# Nanobody design against a Piscirickettsiaceae RNA-binding protein

The target was an RNA-binding protein from Piscirickettsiaceae.

Target sequence: MALTIQQKKALRGLAHHLNPVIQIGAKGVTDALMDELNSTLDHHELIKIRINEGDREERKAIIEAVVNATGAELVQSIGKVFVLFRRNPEKKDSDFAQLR

Starting nanobody, numbered sequentially along the chain: EVQLVESGGGVVQPGGSLRLSCVASRIDVSSSVIAWYRQTPGNQRDWLATINDDGKITYADSVKGRFTVSRDNAKNTVYLQMNSLRPEDTALYYCRDQRLAYWGQGTLVTVSS

Backbone model:
Amino acid sequence: MALTIQQKKALRGLAHHLNPVIQIGAKGVTDALMDELNSTLDHHELIKIRINEGDREERKAIIEAVVNATGAELVQSIGKVFVLFRRNPEKKDSDFAQLR
Amino acid sequence: EVQLVESGGGVVQPGGSLRLSCVASRIDVSSSVIAWYRQTPGNQRDWLATINDDGKITYADSVKGRFTVSRDNAKNTVYLQMNSLRPEDTALYYCRDQRLAYWGQGTLVTVSS
């Protein structure tokens, strides 16, 4: 638990302006998706993901699997979209250096 | 400073088994998110499995059923048990602290007859 409630609230504000950069399709959570998620989190730290398929329970299960596998913080989940944050301390030009 | 040190790699025949260790210092694996990756020459590192801070373990489909992660908090070590090894499992294996983005040095696994 690395983020405070206030930090999550600030990240939600920033996430409002993001477009989804990853889409999860009918195949769900694949090895290729996981490699893409981990790489994208390292590059951008705060990302928005869209789940194109599944009902509410299936989308919830996908989000839980992704959060557990990446170790990212779940910042927001609204409808078919969710937002993840994972700080990369090795990233020299991070917009989030003040967090963590 | 934080260190993650992998060991246990070696040469095995197809069908064989190996147990890799990731020994941590300056962090507690019991409260860390530790993942295993592997890399072949010329390719990016592929994610294999993660054990998160509450002990839940998630596996890549490509290794599910053959690889098992475990954690020994007293030894501050995360293990990767690899069974039914195949030539395509030949790679440099790394552990990583997902939140610190800290990589170990890697341990080489070669599967060949």

All structures and binding effects described here were computed, not measured.

## D53Y+A101D

D53Y+A101D was predicted to weaken binding greatly relative to the starting design, which remained the template (the best design so far). Binder Asp53 in CDR2 had made no stable contact, while Ala101 in CDR3 had grazed target Asn88, Pro89 and Glu90. The variant could not be placed reliably, though an aspartate near Glu90 may have been repelled.

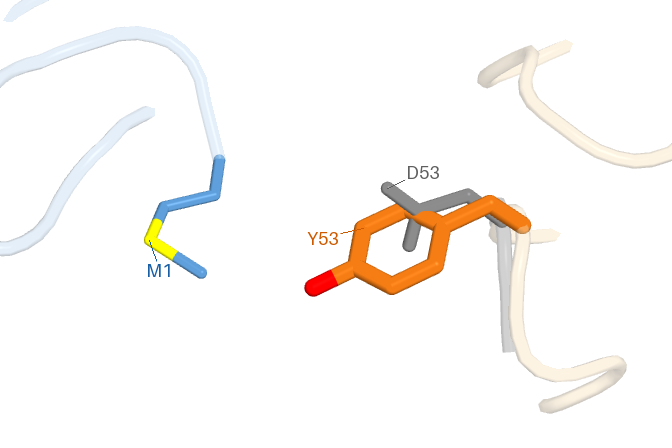
D53Y overlaid on the template's pose near target Met1, with the old side chain gray, the new one orange and target residues blue. Each close-up shows one of several predicted models, with close polar atoms joined by dashes; the description keeps to bonds found in a majority of the models.

## K56S+Q98M

In the predictions, K56S+Q98M appeared to compromise binding severely. Binder Lys56 in CDR2 had rested against target Asn68, and Gln98 in CDR3 had hydrogen-bonded to target Asn38. No dependable complex emerged. Serine has less reach and methionine lacks the amide, so either could have cost a contact.

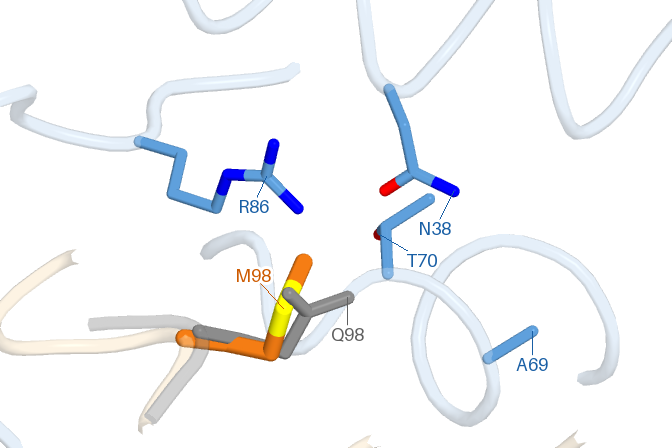
Q98M overlaid on the template's pose, with target Asn38, Ala69, Thr70 and Arg86.

## T58I+L100R

Versus the template, T58I+L100R was probably the weaker binder, as modelled. In CDR2, Ile58 kept threonine's packing on target Ala69 and added Asn68. In CDR3, Arg100 only brushed target Pro89, as leucine had. These contacts did not explain the decline.

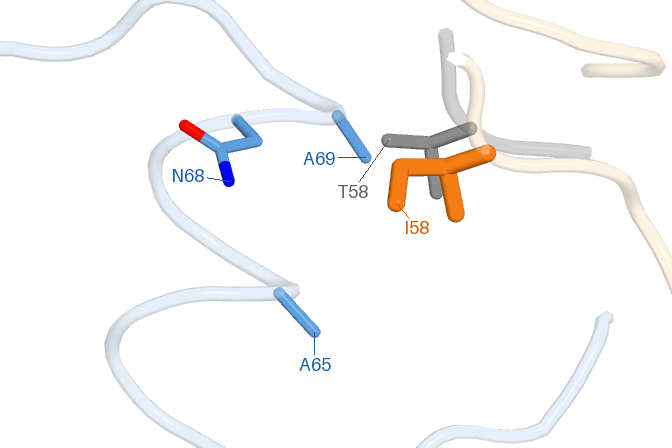
T58I with target Ala65, Asn68 and Ala69.

## D28I+K56I

Per the model, D28I+K56I probably enhanced recognition of the target, and it became the template. Binder position 28 in CDR1 made no lasting contact with either side chain, and Ile56 lay against target Asn68 as lysine had. Both mutations replaced a charge with a hydrophobic group, but their contacts gave no clear reason for the gain.

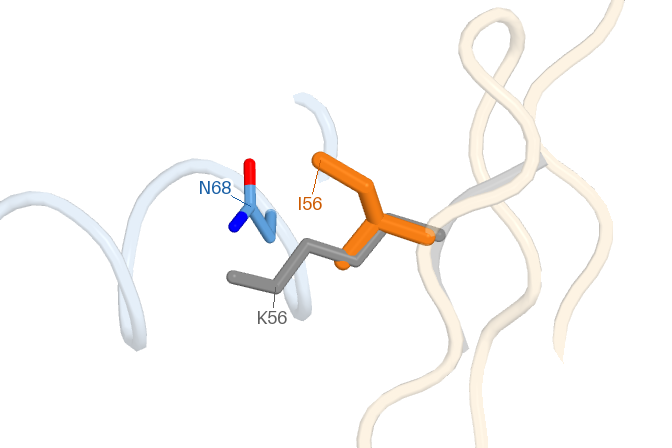
K56I beside target Asn68.

## T50E+Q98R

T50E+Q98R was predicted to weaken binding sharply. In the template, binder Thr50 in CDR2 and Gln98 both hydrogen-bonded to the backbone of target Ala69, and they packed against Ala69 and Thr70, respectively. The variant had no trustworthy pose. Two longer, charged side chains may have fitted poorly at this helix end.

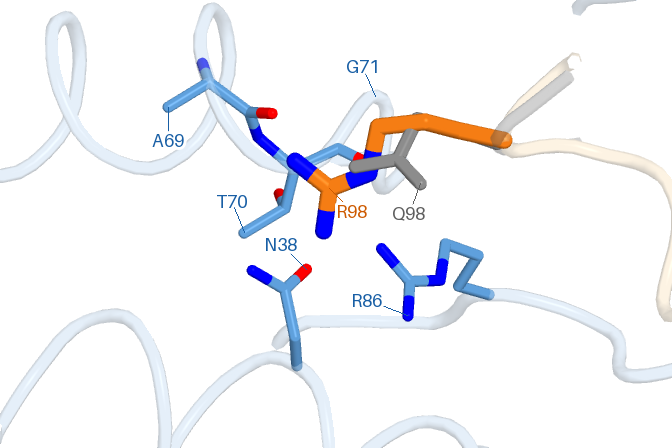
Q98R overlaid on the template's pose, with target Asn38, Ala69, Thr70, Gly71 and Arg86.

## D54E+T58V

D54E+T58V appeared to boost predicted binding and was carried forward as the template. Binder position 54 in CDR2 formed no steady contact before or after. Val58 touched target Asn68 as well as Ala69. Exchanging a hydroxyl for a methyl plausibly suited the nonpolar Ala69, although the two mutations were not tested separately.

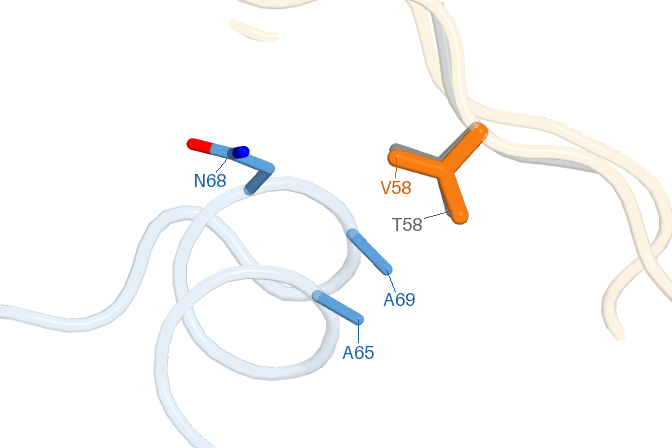
T58V with target Ala65, Asn68 and Ala69.

## L100H+A101H

Compared with the template, L100H+A101H was expected to be the weaker binder. Leu100 and Ala101 had only skimmed the target's Asn88–Glu90 loop. His100 still grazed Pro89, while His101 packed against target Asp42, Asn88 and Glu90, and binder Arg99 gained packing on target Gly71. The extra contact did not help, perhaps because it shielded acidic groups from water.

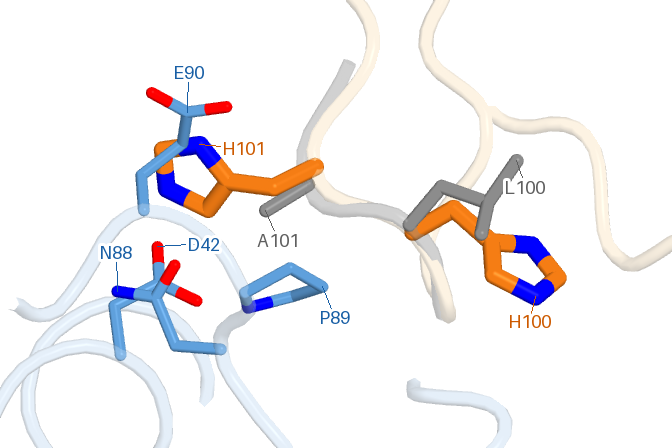
L100H and A101H with target Asp42, Asn88, Pro89 and Glu90.

## V33I+R99Y

According to the model, V33I+R99Y probably impaired recognition. Binder Val33 in CDR1 had packed on target Gly71, and Arg99 in CDR3 had hydrogen-bonded to that glycine's backbone. The nanobody took a different pose, with Ile33 against target Glu64 and Tyr99 without a stable partner. The Gly71 contacts may have helped hold the original orientation.

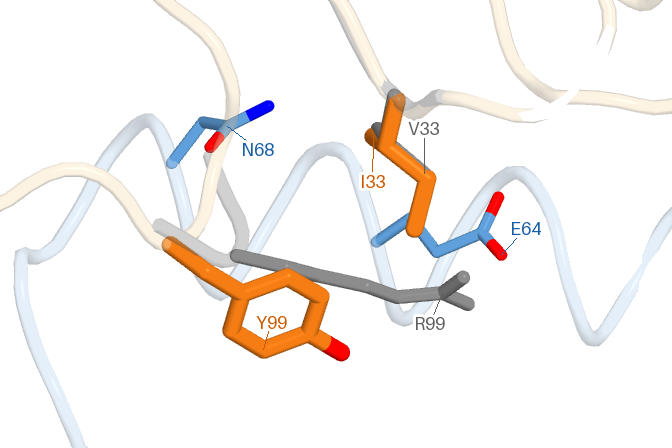
V33I and R99Y, with the old binder overlaid on the new pose, near target Glu64 and Asn68.

## G55D+I56K

G55D+I56K had essentially no effect on predicted binding, and the template was kept. Binder position 55 in CDR2 stayed out of steady contact, and the restored Lys56 packed on target Asn68 as isoleucine had. Position 56 therefore seemed to accept either residue, at least with lysine next to Asp55.

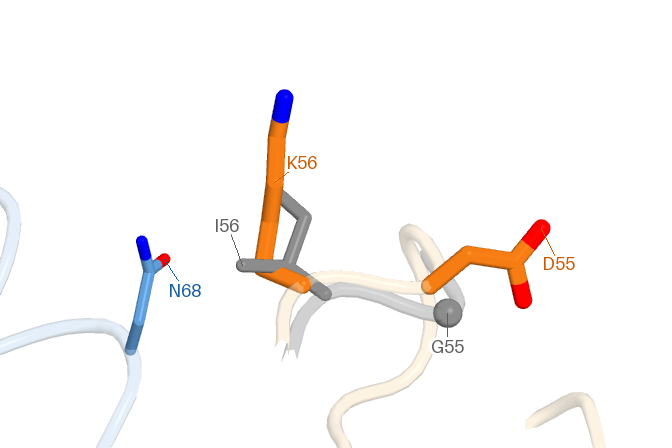
G55D and I56K near target Asn68.

## V58M+Q98T

In the modelling, V58M+Q98T appeared to compromise binding badly. Met58 extended valine's packing to target Ala65. Gln98 had hydrogen-bonded to both target Asn38 and the Ala69 backbone, whereas the shorter Thr98 made only glancing contacts. Binder Arg99 also lost its bond to target Gly71. The missing hydrogen bonds likely outweighed the added packing, which included binder Tyr37 on target Asn38.

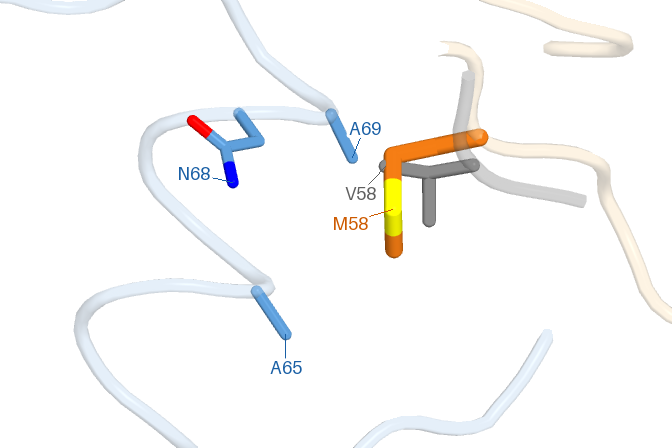
V58M with target Ala65, Asn68 and Ala69.

## V58L+L100Y

Against the template, V58L+L100Y was predicted to be the weaker binder. Leu58 left target Ala69, packing on Ala65 and Asn68. Tyr100 reached further than leucine, bonding to the target's Met1 backbone and touching the target's own Arg100. Binder Ile56 lost target Asn68, and Arg99 traded its Gly71 hydrogen bond for packing, suggesting that the added bulk disturbed existing contacts.

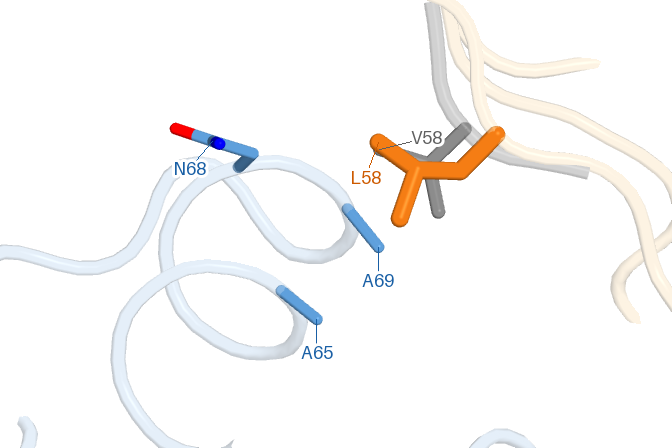
V58L with target Ala65, Asn68 and Ala69.

## T50G+A101L

Per the model, T50G+A101L probably impaired recognition severely, and no reliable complex was found. Glycine removed the binder side chain that had bonded to and packed on target Ala69. Leucine added bulk where alanine had just reached the target's Asn88–Glu90 loop. Either could have been responsible.

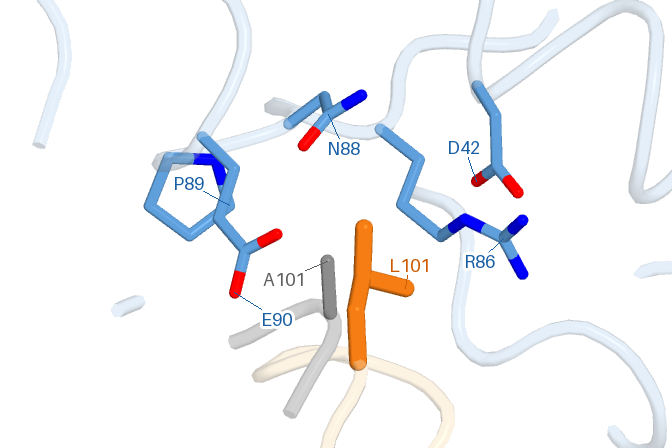
A101L with target Asp42, Arg86, Asn88, Pro89 and Glu90.

## N52V+L100S

N52V+L100S was predicted to weaken binding greatly, leaving the pose uncertain. Binder Asn52 in CDR2 had hydrogen-bonded to target Asn68, which valine's side chain cannot do. Leu100 had made only light contact with target Pro89 and Glu90, though its replacement may also have mattered.

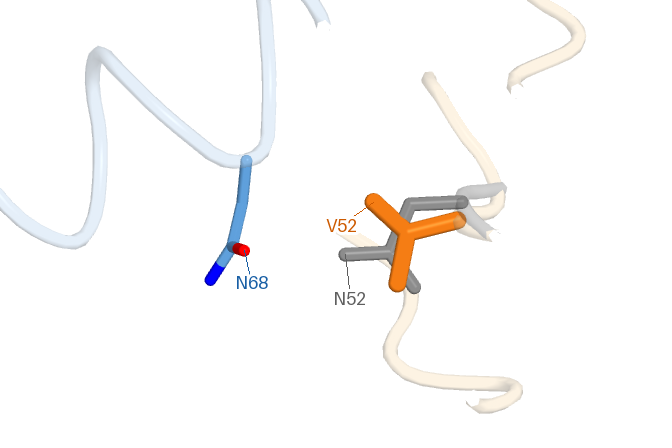
N52V beside target Asn68.

## I56L+L100P

In the predictions, I56L+L100P appeared to compromise binding heavily. Leu56 preserved the packing on target Asn68. Pro100 pressed against target Arg87 and Pro89, and binder Ala101 gained a backbone-to-backbone bond with Arg87. However, binder Gln98 exchanged its bonds to target Asn38 and Ala69 for one to the Thr70 backbone. Proline's rigid ring may have reshaped CDR3 at the expense of that bridge.

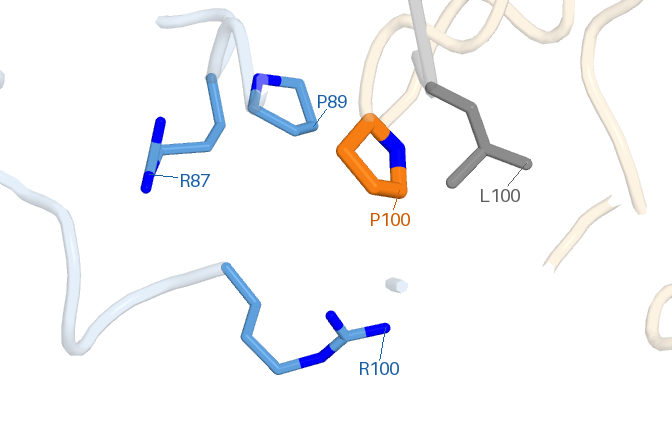
L100P with target Arg87, Pro89 and Arg100.

## T50N+R99L

Versus the template, T50N+R99L was probably the weaker binder, by prediction. The pose changed: Asn50 packed on target Ala65 and bonded to Asn68, in place of threonine's hold on Ala69. Leu99, whose side chain cannot donate a hydrogen bond to target Gly71, had no steady contact. Losing both bonds to the target backbone may have let the nanobody shift.

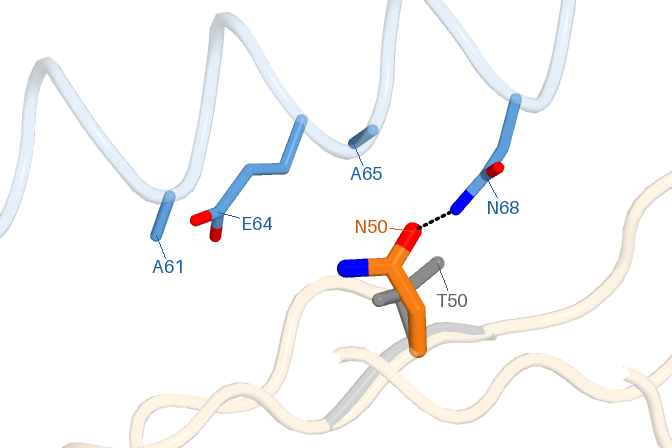
T50N, with the old binder overlaid on the new pose, near target Ala61, Glu64, Ala65 and Asn68.

## N52D+V58N

As modelled, N52D+V58N probably impaired recognition severely. Asp52 touched target Asn68 without asparagine's hydrogen bond, possibly because a carboxylate cannot donate one. The polar Asn58 retained only Ala69 of valine's two partners, and binder Ile56 also lost Asn68. CDR2 thus gave up most of its hold on that residue.

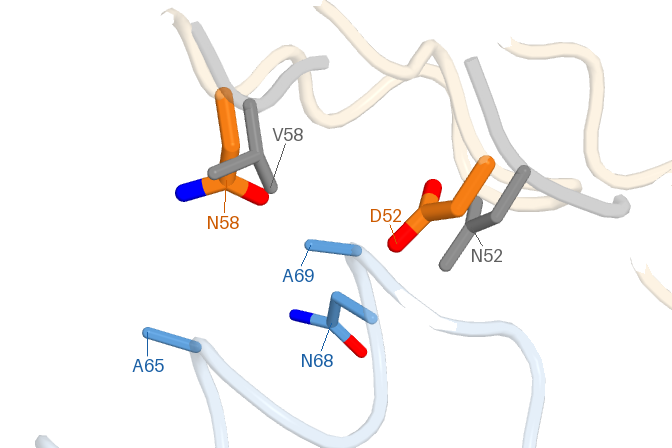
N52D and V58N with target Ala65, Asn68 and Ala69.

## R96E+R99D

R96E+R99D was predicted to weaken binding drastically, with no credible pose. Binder Arg96 in CDR3 had formed a salt bridge with target Asp42, despite lying near target Arg86, and Arg99 had bonded to the Gly71 backbone. The charge reversals probably set Glu96 against Asp42 and removed the donor to Gly71.

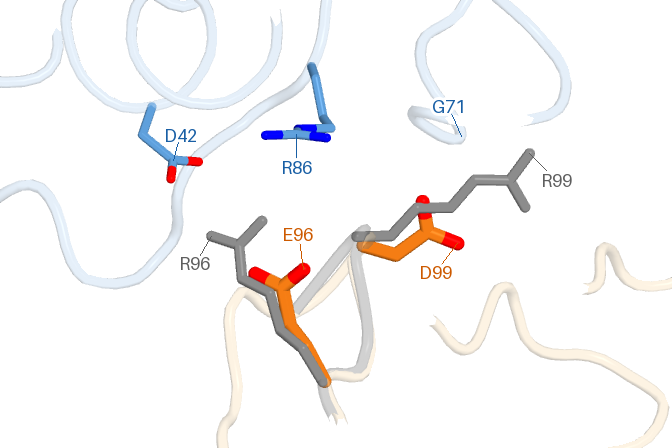
R96E and R99D overlaid on the template's pose, with target Asp42, Gly71 and Arg86.

## V33T+T50E

In the modelling, V33T+T50E appeared to compromise binding severely, and the complex could not be placed with confidence. Threonine put a hydroxyl where binder Val33 had packed on target Gly71. Glutamate's carboxylate could not replace Thr50 as a donor to the target's Ala69 backbone.

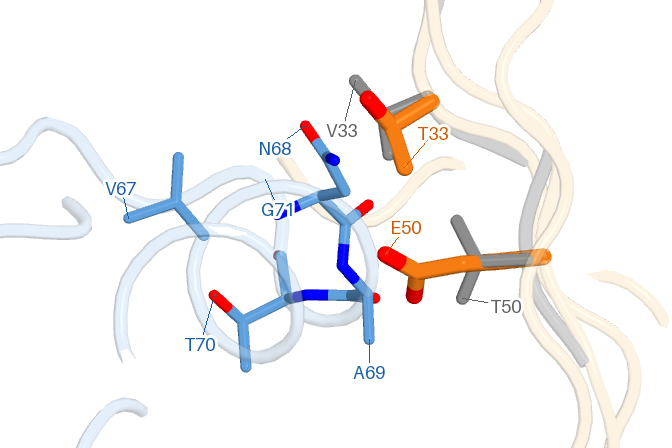
V33T and T50E overlaid on the template's pose, with target Val67 through Gly71.

## Final design

The best design carried D28I+D54E+K56I+T58V. It was predicted to bind far better than the start, with a confidently modelled interface.

Final sequence: EVQLVESGGGVVQPGGSLRLSCVASRIIVSSSVIAWYRQTPGNQRDWLATINDEGIIVYADSVKGRFTVSRDNAKNTVYLQMNSLRPEDTALYYCRDQRLAYWGQGTLVTVSS

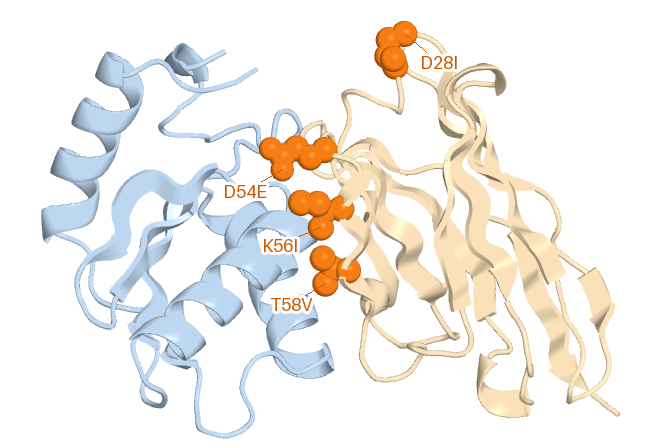
The final complex, with the target pale blue, the binder pale orange and the mutated side chains as orange spheres.

## What the target wants from a binder

The predictions favored a close fit to target Asn68–Gly71. On the binder, that meant a small hydroxyl at Thr50 for the Ala69 backbone, an amide at Asn52 for Asn68, compact valines at 33 and 58, and the long donor Arg99 for Gly71. Position 56 accepted isoleucine or lysine.

They also favored Gln98 bridging target Asn38 and Ala69, and a positive Arg96 opposite target Asp42. The binder framework, never mutated, supplied the rest: Tyr37 bonded to target Asn38, Trp47 packed on Met34 and Ala69 and bonded through its backbone to Asp35, and Asp61 and Ser62 bonded to Asp31.

The predictions disfavored acidic residues at binder positions 50, 52, 96 and 99, every tested replacement of Leu100 or Ala101, and extra packing gained at the cost of hydrogen bonds. Because mutations always came in pairs, these preferences for individual positions remained inferences.